# Editing a nanobody against a viral terminase

The target is a terminase from a viral metagenome, possibly a single domain of it: MQKIEERFLTLLRSNRLHAFYAAHRILDDIGTSVLYIAARELVSRARYLYITDTLEKAECANQMASQIVAVLDSRNQDVSELNADITKNLQMF

The starting nanobody, numbered sequentially along its chain: QVQLQESGGGLEQPGGSLRLSCATSGVTSDLNALGWYRQAPGKQRELVATFLGDWVIVYADFVEGRFTISRDNAKNTVYLQMNGLRPEDTAVYYCHAVRIDKVTRERTDYWGQGTQVTVSS

All structures and binding effects described here are computed predictions, not laboratory measurements.

## Round 1: Ala33Val

Q: What does Ala33Val, in the nanobody's CDR1, do to the starting design?

A: It is predicted to boost binding. The starting design has no reliable modelled placement on the target, whereas the variant docks with Val33 against target Tyr50 and Ile51. Valine's two extra methyl groups probably fill space beside these hydrophobic side chains. This design becomes the incumbent.

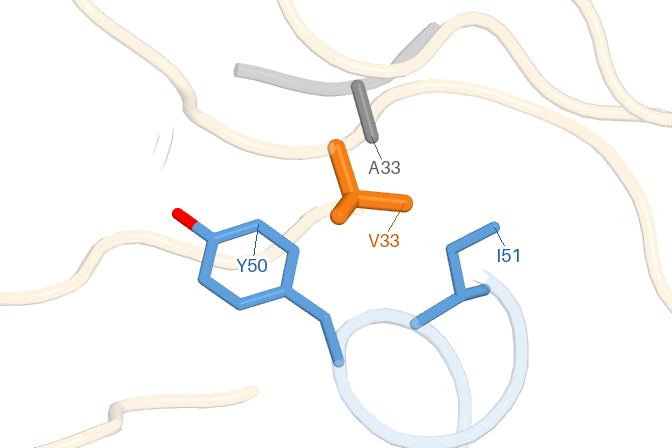
Ala33Val beside target Tyr50 and Ile51, with the old side chain gray, the new one orange and the target's residues blue. Only one of the repeated predictions is pictured each time, with dashes for its possible hydrogen bonds; the description keeps to bonds found in a majority of the models.

## Round 2: Lys102Pro/Arg107Gly

Q: How does the incumbent take Lys102Pro/Arg107Gly in CDR3?

A: Predicted affinity is far lower. Lys102 only grazes target Gln91, Met92 and Phe93, but Arg107 hydrogen-bonds to the backbone of target Tyr50, Ile51 and Asp53. The variant has no dependable pose. Losing the arginine is a plausible cause, although proline could also distort the loop. Neither edit is kept.

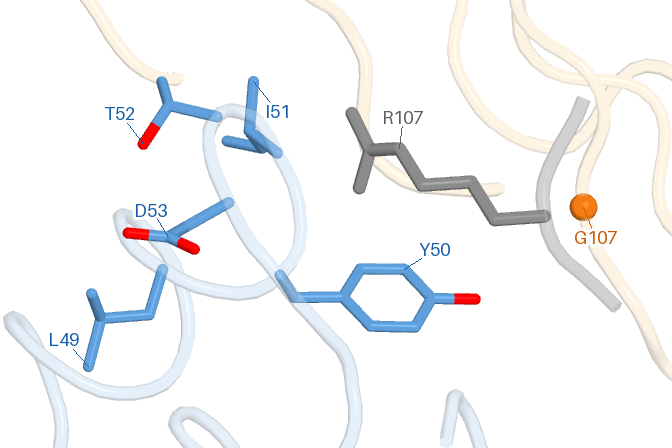
Arg107Gly, overlaid on the earlier pose, with target Tyr50, Ile51 and Asp53.

## Round 3: Trp55Tyr

Q: What happens when Trp55Tyr puts a smaller aromatic residue in CDR2?

A: Predicted binding is unchanged. Trp55 rests against target Lys88, while tyrosine makes no lasting contact, so the tryptophan's contact seems to be worth little. The incumbent stays.

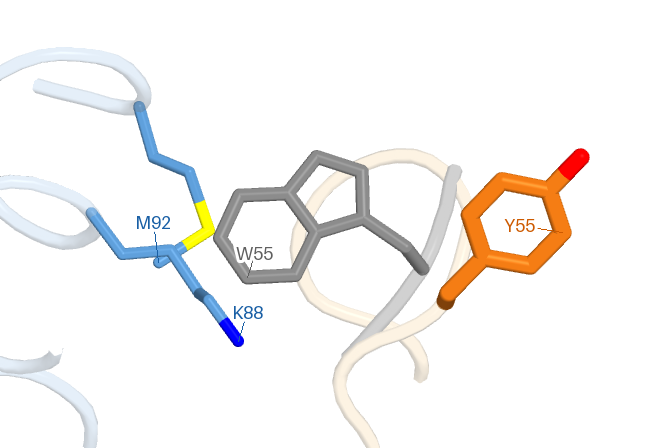
Trp55Tyr near target Lys88 and Met92.

## Round 4: Trp55Glu

Q: And with an acid at that position, Trp55Glu?

A: Predicted binding is improved. Where tryptophan merely leans on target Lys88, glutamate forms a salt bridge with it. Pairing with the lysine's charge appears to be more useful than offering it an aromatic ring. Glu55 joins Val33 in the new incumbent.

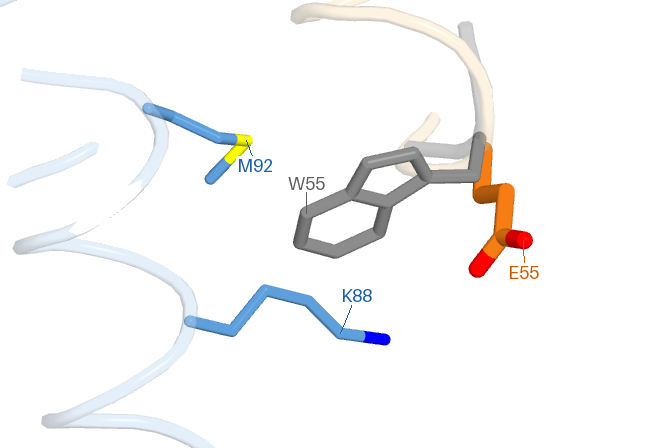
Trp55Glu with target Lys88 and Met92.

## Round 5: Arg107Asp

Q: What follows from reversing a CDR3 charge with Arg107Asp?

A: The edit is predicted to diminish binding sharply. Arg107's hydrogen bonds to the backbone of target Tyr50, Ile51 and Asp53 give way to a complex with no settled arrangement. Arginine can donate hydrogen bonds to carbonyl oxygens, whereas a negatively charged aspartate cannot and would probably be repelled. Arg107 remains.

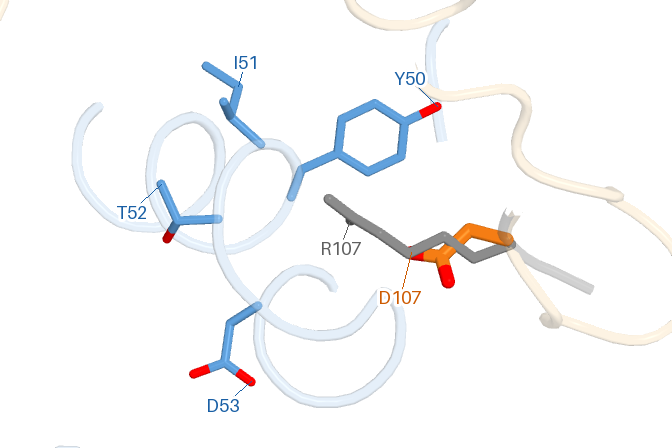
Arg107Asp, superposed on the earlier pose, with target Tyr50, Ile51, Thr52 and Asp53.

## Round 6: Val58Tyr/Arg107Ser

Q: How does Val58Tyr/Arg107Ser, spanning CDR2 and CDR3, compare?

A: Predicted binding is greatly reduced. In the incumbent, Val58 touches target Ile51 and Arg107 binds the nearby backbone, but the variant cannot be placed reliably. Serine is probably too short and lacks the charge to replace arginine, and tyrosine may crowd Ile51. Their effects cannot be separated, and both are dropped.

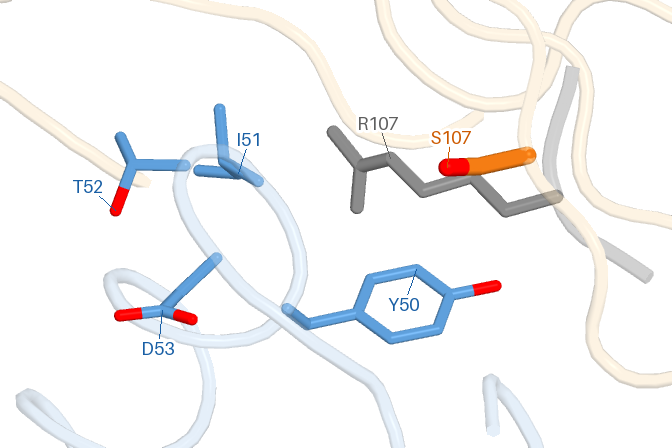
Arg107Ser with target Tyr50, Ile51, Thr52 and Asp53.

## Round 7: Arg107Met

Q: What about Arg107Met, which puts a long, uncharged side chain in CDR3?

A: Predicted affinity is much lower. Methionine has much of arginine's reach, but no group to donate hydrogen bonds to the backbone of target Tyr50, Ile51 and Asp53, and no clear pose emerges. Length alone appears insufficient, and the incumbent stands.

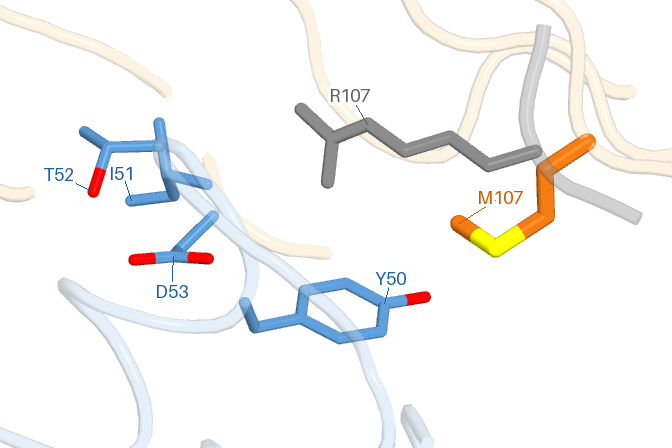
Arg107Met, laid over the earlier pose, near target Tyr50, Ile51 and Asp53.

## Round 8: Val56Asn

Q: What is the effect of the polar substitution Val56Asn in CDR2?

A: Predicted binding stays about level. Val56 lies against target Arg47, Lys88 and Met92, and asparagine holds none of these contacts steadily. A residue can evidently touch several neighbors in a model while contributing little. The edit is not carried forward.

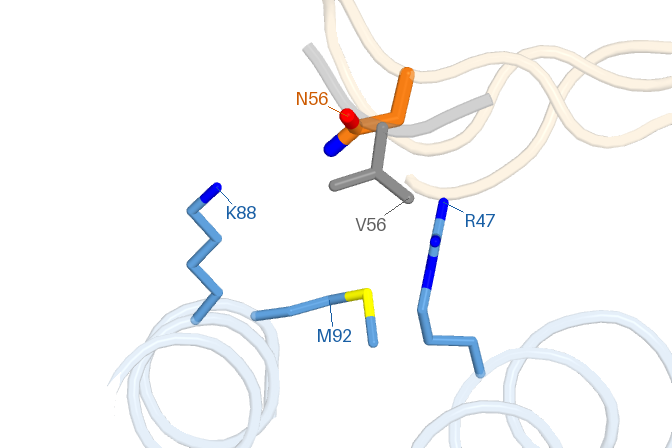
Val56Asn with target Arg47, Lys88 and Met92.

## Round 9: Val56Phe

Q: How does a bulkier residue, Val56Phe, fare there?

A: Predicted affinity is essentially the same. Phenylalanine keeps valine's contacts with target Arg47 and Lys88 but loses the one with Met92. The position seems to have room for a ring without rewarding it, so Val56 stays.

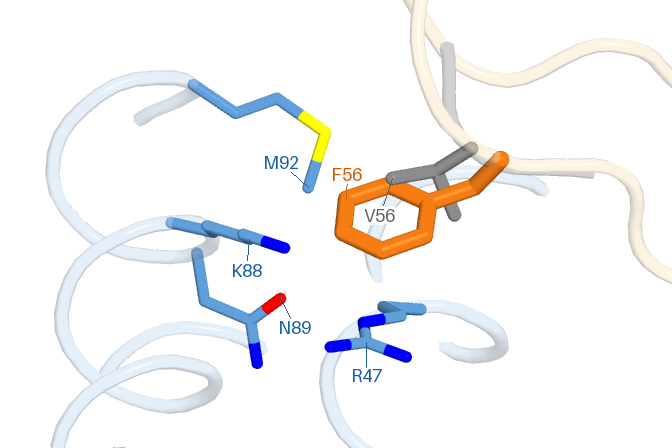
Val56Phe among target Arg47, Lys88, Asn89 and Met92.

## Round 10: Thr50Met

Q: What does Thr50Met do in CDR2?

A: It is predicted to diminish binding severely. The nanobody's Thr50 sits against target Ile51, and with methionine the model finds no convincing fit. A hydrophobic side chain might seem suited to isoleucine, but this one may be too long for the space. Thr50 is retained.

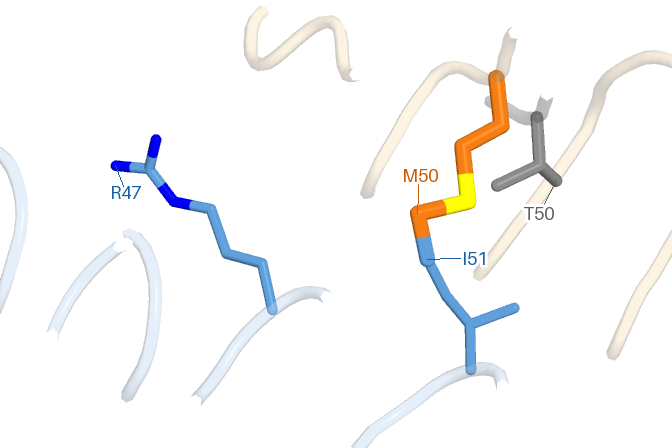
Thr50Met beside target Arg47 and Ile51.

## Round 11: Val56Gly

Q: What happens when Val56Gly removes a CDR2 side chain altogether?

A: There is no appreciable change in predicted binding. Valine's contacts with target Arg47, Lys88 and Met92 disappear, and glycine makes no persistent ones. Since asparagine and phenylalanine are also neutral, this position probably bears little of the load. The incumbent keeps valine.

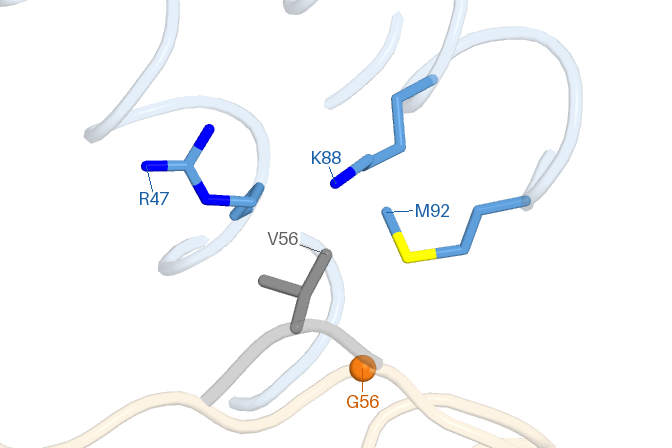
Val56Gly near target Arg47, Lys88 and Met92.

## Round 12: Val33Arg/Arg105Lys

Q: How does the design respond to Val33Arg/Arg105Lys, in CDR1 and CDR3?

A: Predicted affinity is far lower. The incumbent has Val33 against target Tyr50 and Ile51, and Arg105 in a salt bridge with target Glu59. The variant's placement is uncertain. Lysine could in principle keep the bridge, so a large, charged residue at the hydrophobic site is the likelier culprit, though neither edit is tested alone. Both are discarded.

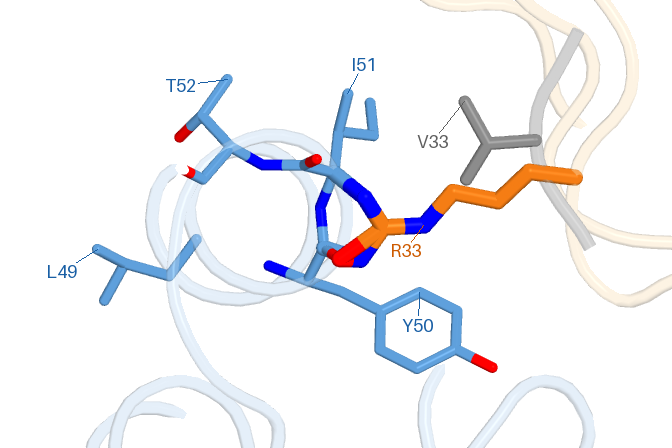
Val33Arg with target Leu49, Tyr50, Ile51 and Thr52.

## Round 13: Val33Asp/Arg105His

Q: What about Val33Asp/Arg105His at the same two positions?

A: This pair is predicted to diminish binding greatly, and it yields no trustworthy pose. Aspartate would bring a charge to where Val33 meets target Tyr50 and Ile51. Histidine, shorter than arginine and mostly neutral, would be a weaker partner for target Glu59. Either could account for the loss, and the incumbent is unaltered.

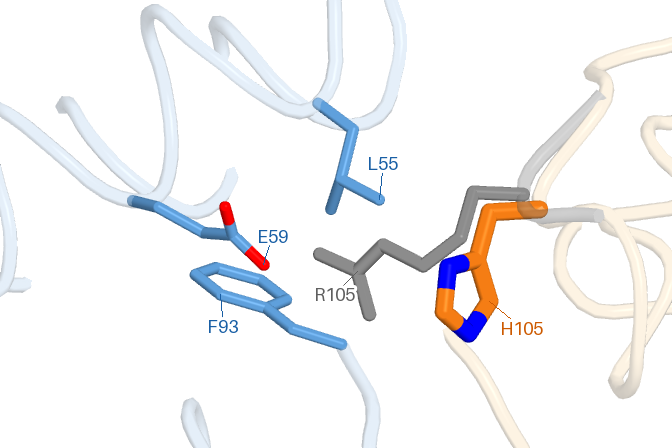
Arg105His, overlaid on the earlier pose, with target Leu55, Glu59 and Phe93.

## Round 14: Ile100Met/Arg107Tyr

Q: Where does the CDR3 pair Ile100Met/Arg107Tyr leave the design?

A: Predicted binding is heavily reduced. Ile100 touches target Tyr50 and Arg107 bonds to the target backbone in the incumbent, but the variant has no well-defined docking. Tyrosine's neutral hydroxyl is probably a poor substitute for arginine's charged group. Single edits at 107 already produce losses this large, so little can be learned about Met100. Neither edit survives.

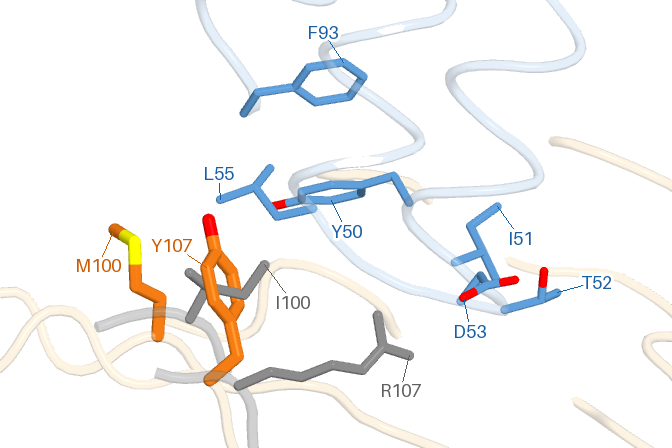
Ile100Met/Arg107Tyr, superposed on the earlier pose, with target Tyr50, Ile51, Asp53 and Leu55.

## Round 15: Arg107Lys

Q: What is the result of Arg107Lys, exchanging one basic CDR3 residue for another?

A: Predicted binding is unchanged. Lysine makes hydrogen bonds to the same backbone at target Tyr50, Ile51 and Asp53, and the nanobody's Ile100 gains a contact with target Leu55. This suggests that the site needs a long, positively charged hydrogen-bond donor, and that either basic residue will serve. With no gain, the incumbent keeps arginine.

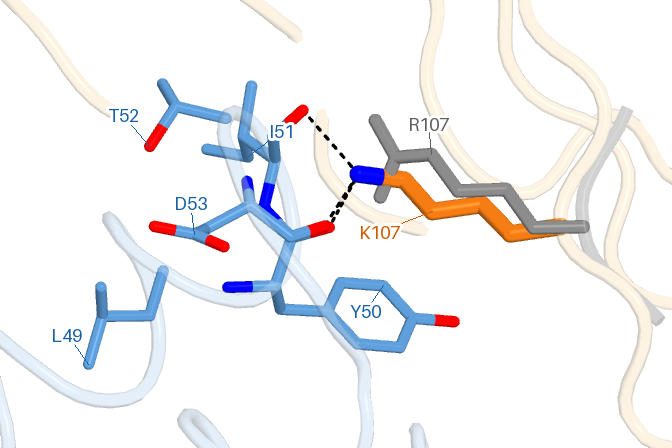
Arg107Lys with target Tyr50, Ile51 and Asp53.

## Round 16: Arg107Leu

Q: How does a branched hydrophobic residue, Arg107Leu, do in that place?

A: Predicted affinity falls steeply. Leucine cannot make arginine's hydrogen bonds to the backbone of target Tyr50, Ile51 and Asp53, and the model no longer settles on a pose. As with methionine, hydrophobic bulk does not appear to replace a charged donor. The edit is set aside.

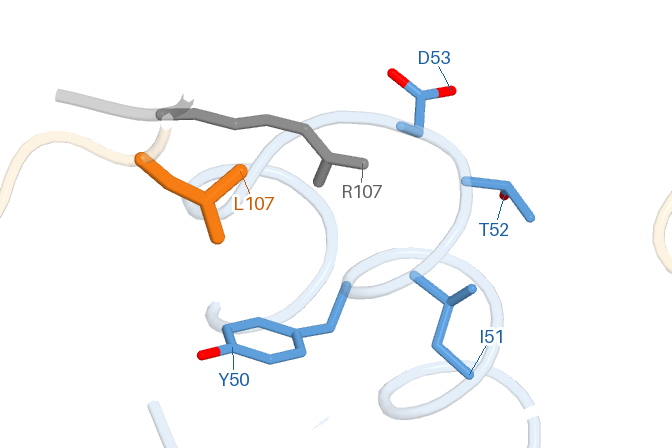
Arg107Leu, laid over the earlier pose, beside target Tyr50, Ile51, Thr52 and Asp53.

## Round 17: Asn32Ser

Q: What does Asn32Ser change in CDR1?

A: Predicted binding holds about steady. Asparagine and serine both hydrogen-bond to target Tyr50 and nestle against it, so either small polar residue seems adequate. Asn32 stays in the incumbent.

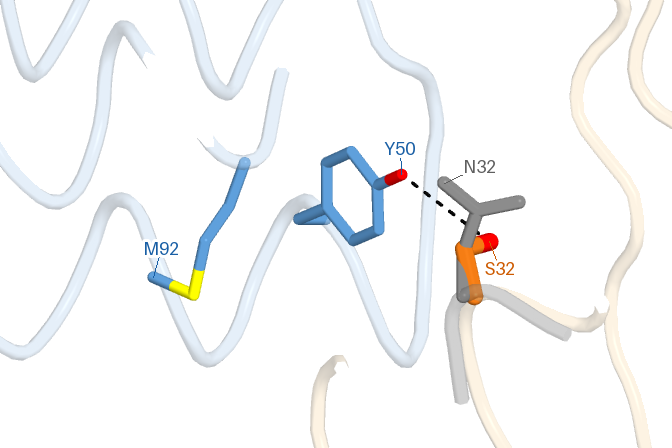
Asn32Ser with target Tyr50 and Met92.

## Round 18: Leu52Ile/Gly53Arg

Q: What comes of the neighboring CDR2 edits Leu52Ile/Gly53Arg?

A: Together they are predicted to boost binding greatly. Ile52 keeps leucine's contacts with target Arg47, Tyr50 and Met92 and adds Ile51. Gly53 has no stable contact, whereas Arg53 lies along target Met92 and hydrogen-bonds to its backbone. Isoleucine's different branching may fit the surface more closely, and arginine may supply an extra anchor near the end of the target's chain. Neither is tested alone, so the credit belongs to the pair, which enters the incumbent.

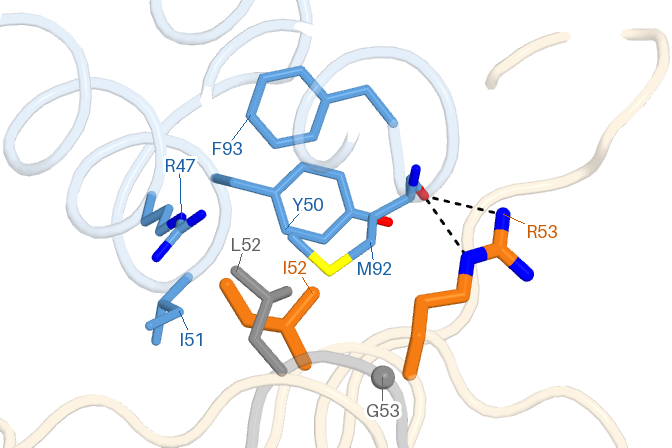
Leu52Ile/Gly53Arg with target Arg47, Tyr50, Ile51, Met92 and Phe93.

## The best design

The best design carries Ala33Val/Leu52Ile/Gly53Arg/Trp55Glu. Its predicted affinity is far higher than that of the start, although the modelled interface is only moderately certain.

Its sequence: QVQLQESGGGLEQPGGSLRLSCATSGVTSDLNVLGWYRQAPGKQRELVATFIRDEVIVYADFVEGRFTISRDNAKNTVYLQMNGLRPEDTAVYYCHAVRIDKVTRERTDYWGQGTQVTVSS

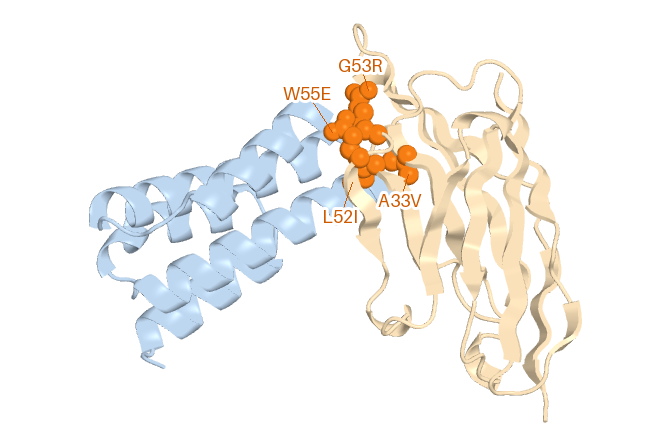
The final complex, with the target pale blue, the nanobody pale orange and the side chains that differ from the start as orange spheres.

## What this target wants

The predictions favor a close hydrophobic fit around Tyr50 and Ile51, which lie in a target helix. The nanobody's Val33 and Ile52 touch both. Its Thr50, Val58 and framework Leu47 also meet Ile51, while its Ile100 meets target Tyr50 and Leu55. At nanobody position 32, asparagine or serine can supply a hydrogen bond to the tyrosine.

Around this patch, the predictions favor well-placed charges. The clearest requirement is arginine or lysine at nanobody position 107, bonding to the backbone of target Tyr50, Ile51 and Asp53. Glutamate at nanobody position 55 pairs with target Lys88 and does better than either aromatic residue. The nanobody's Arg105 pairs with target Glu59, though its own contribution is not isolated. Its Arg53, reaching the backbone of target Met92, is favored in combination with Ile52.

The predictions argue against acidic or uncharged residues at nanobody position 107 and against lengthening its Thr50 to methionine. Charged residues at nanobody position 33 also look risky, although they are tested only alongside edits at 105. Nanobody position 56 accepts tiny, polar and aromatic residues alike, with no predicted gain from any of them.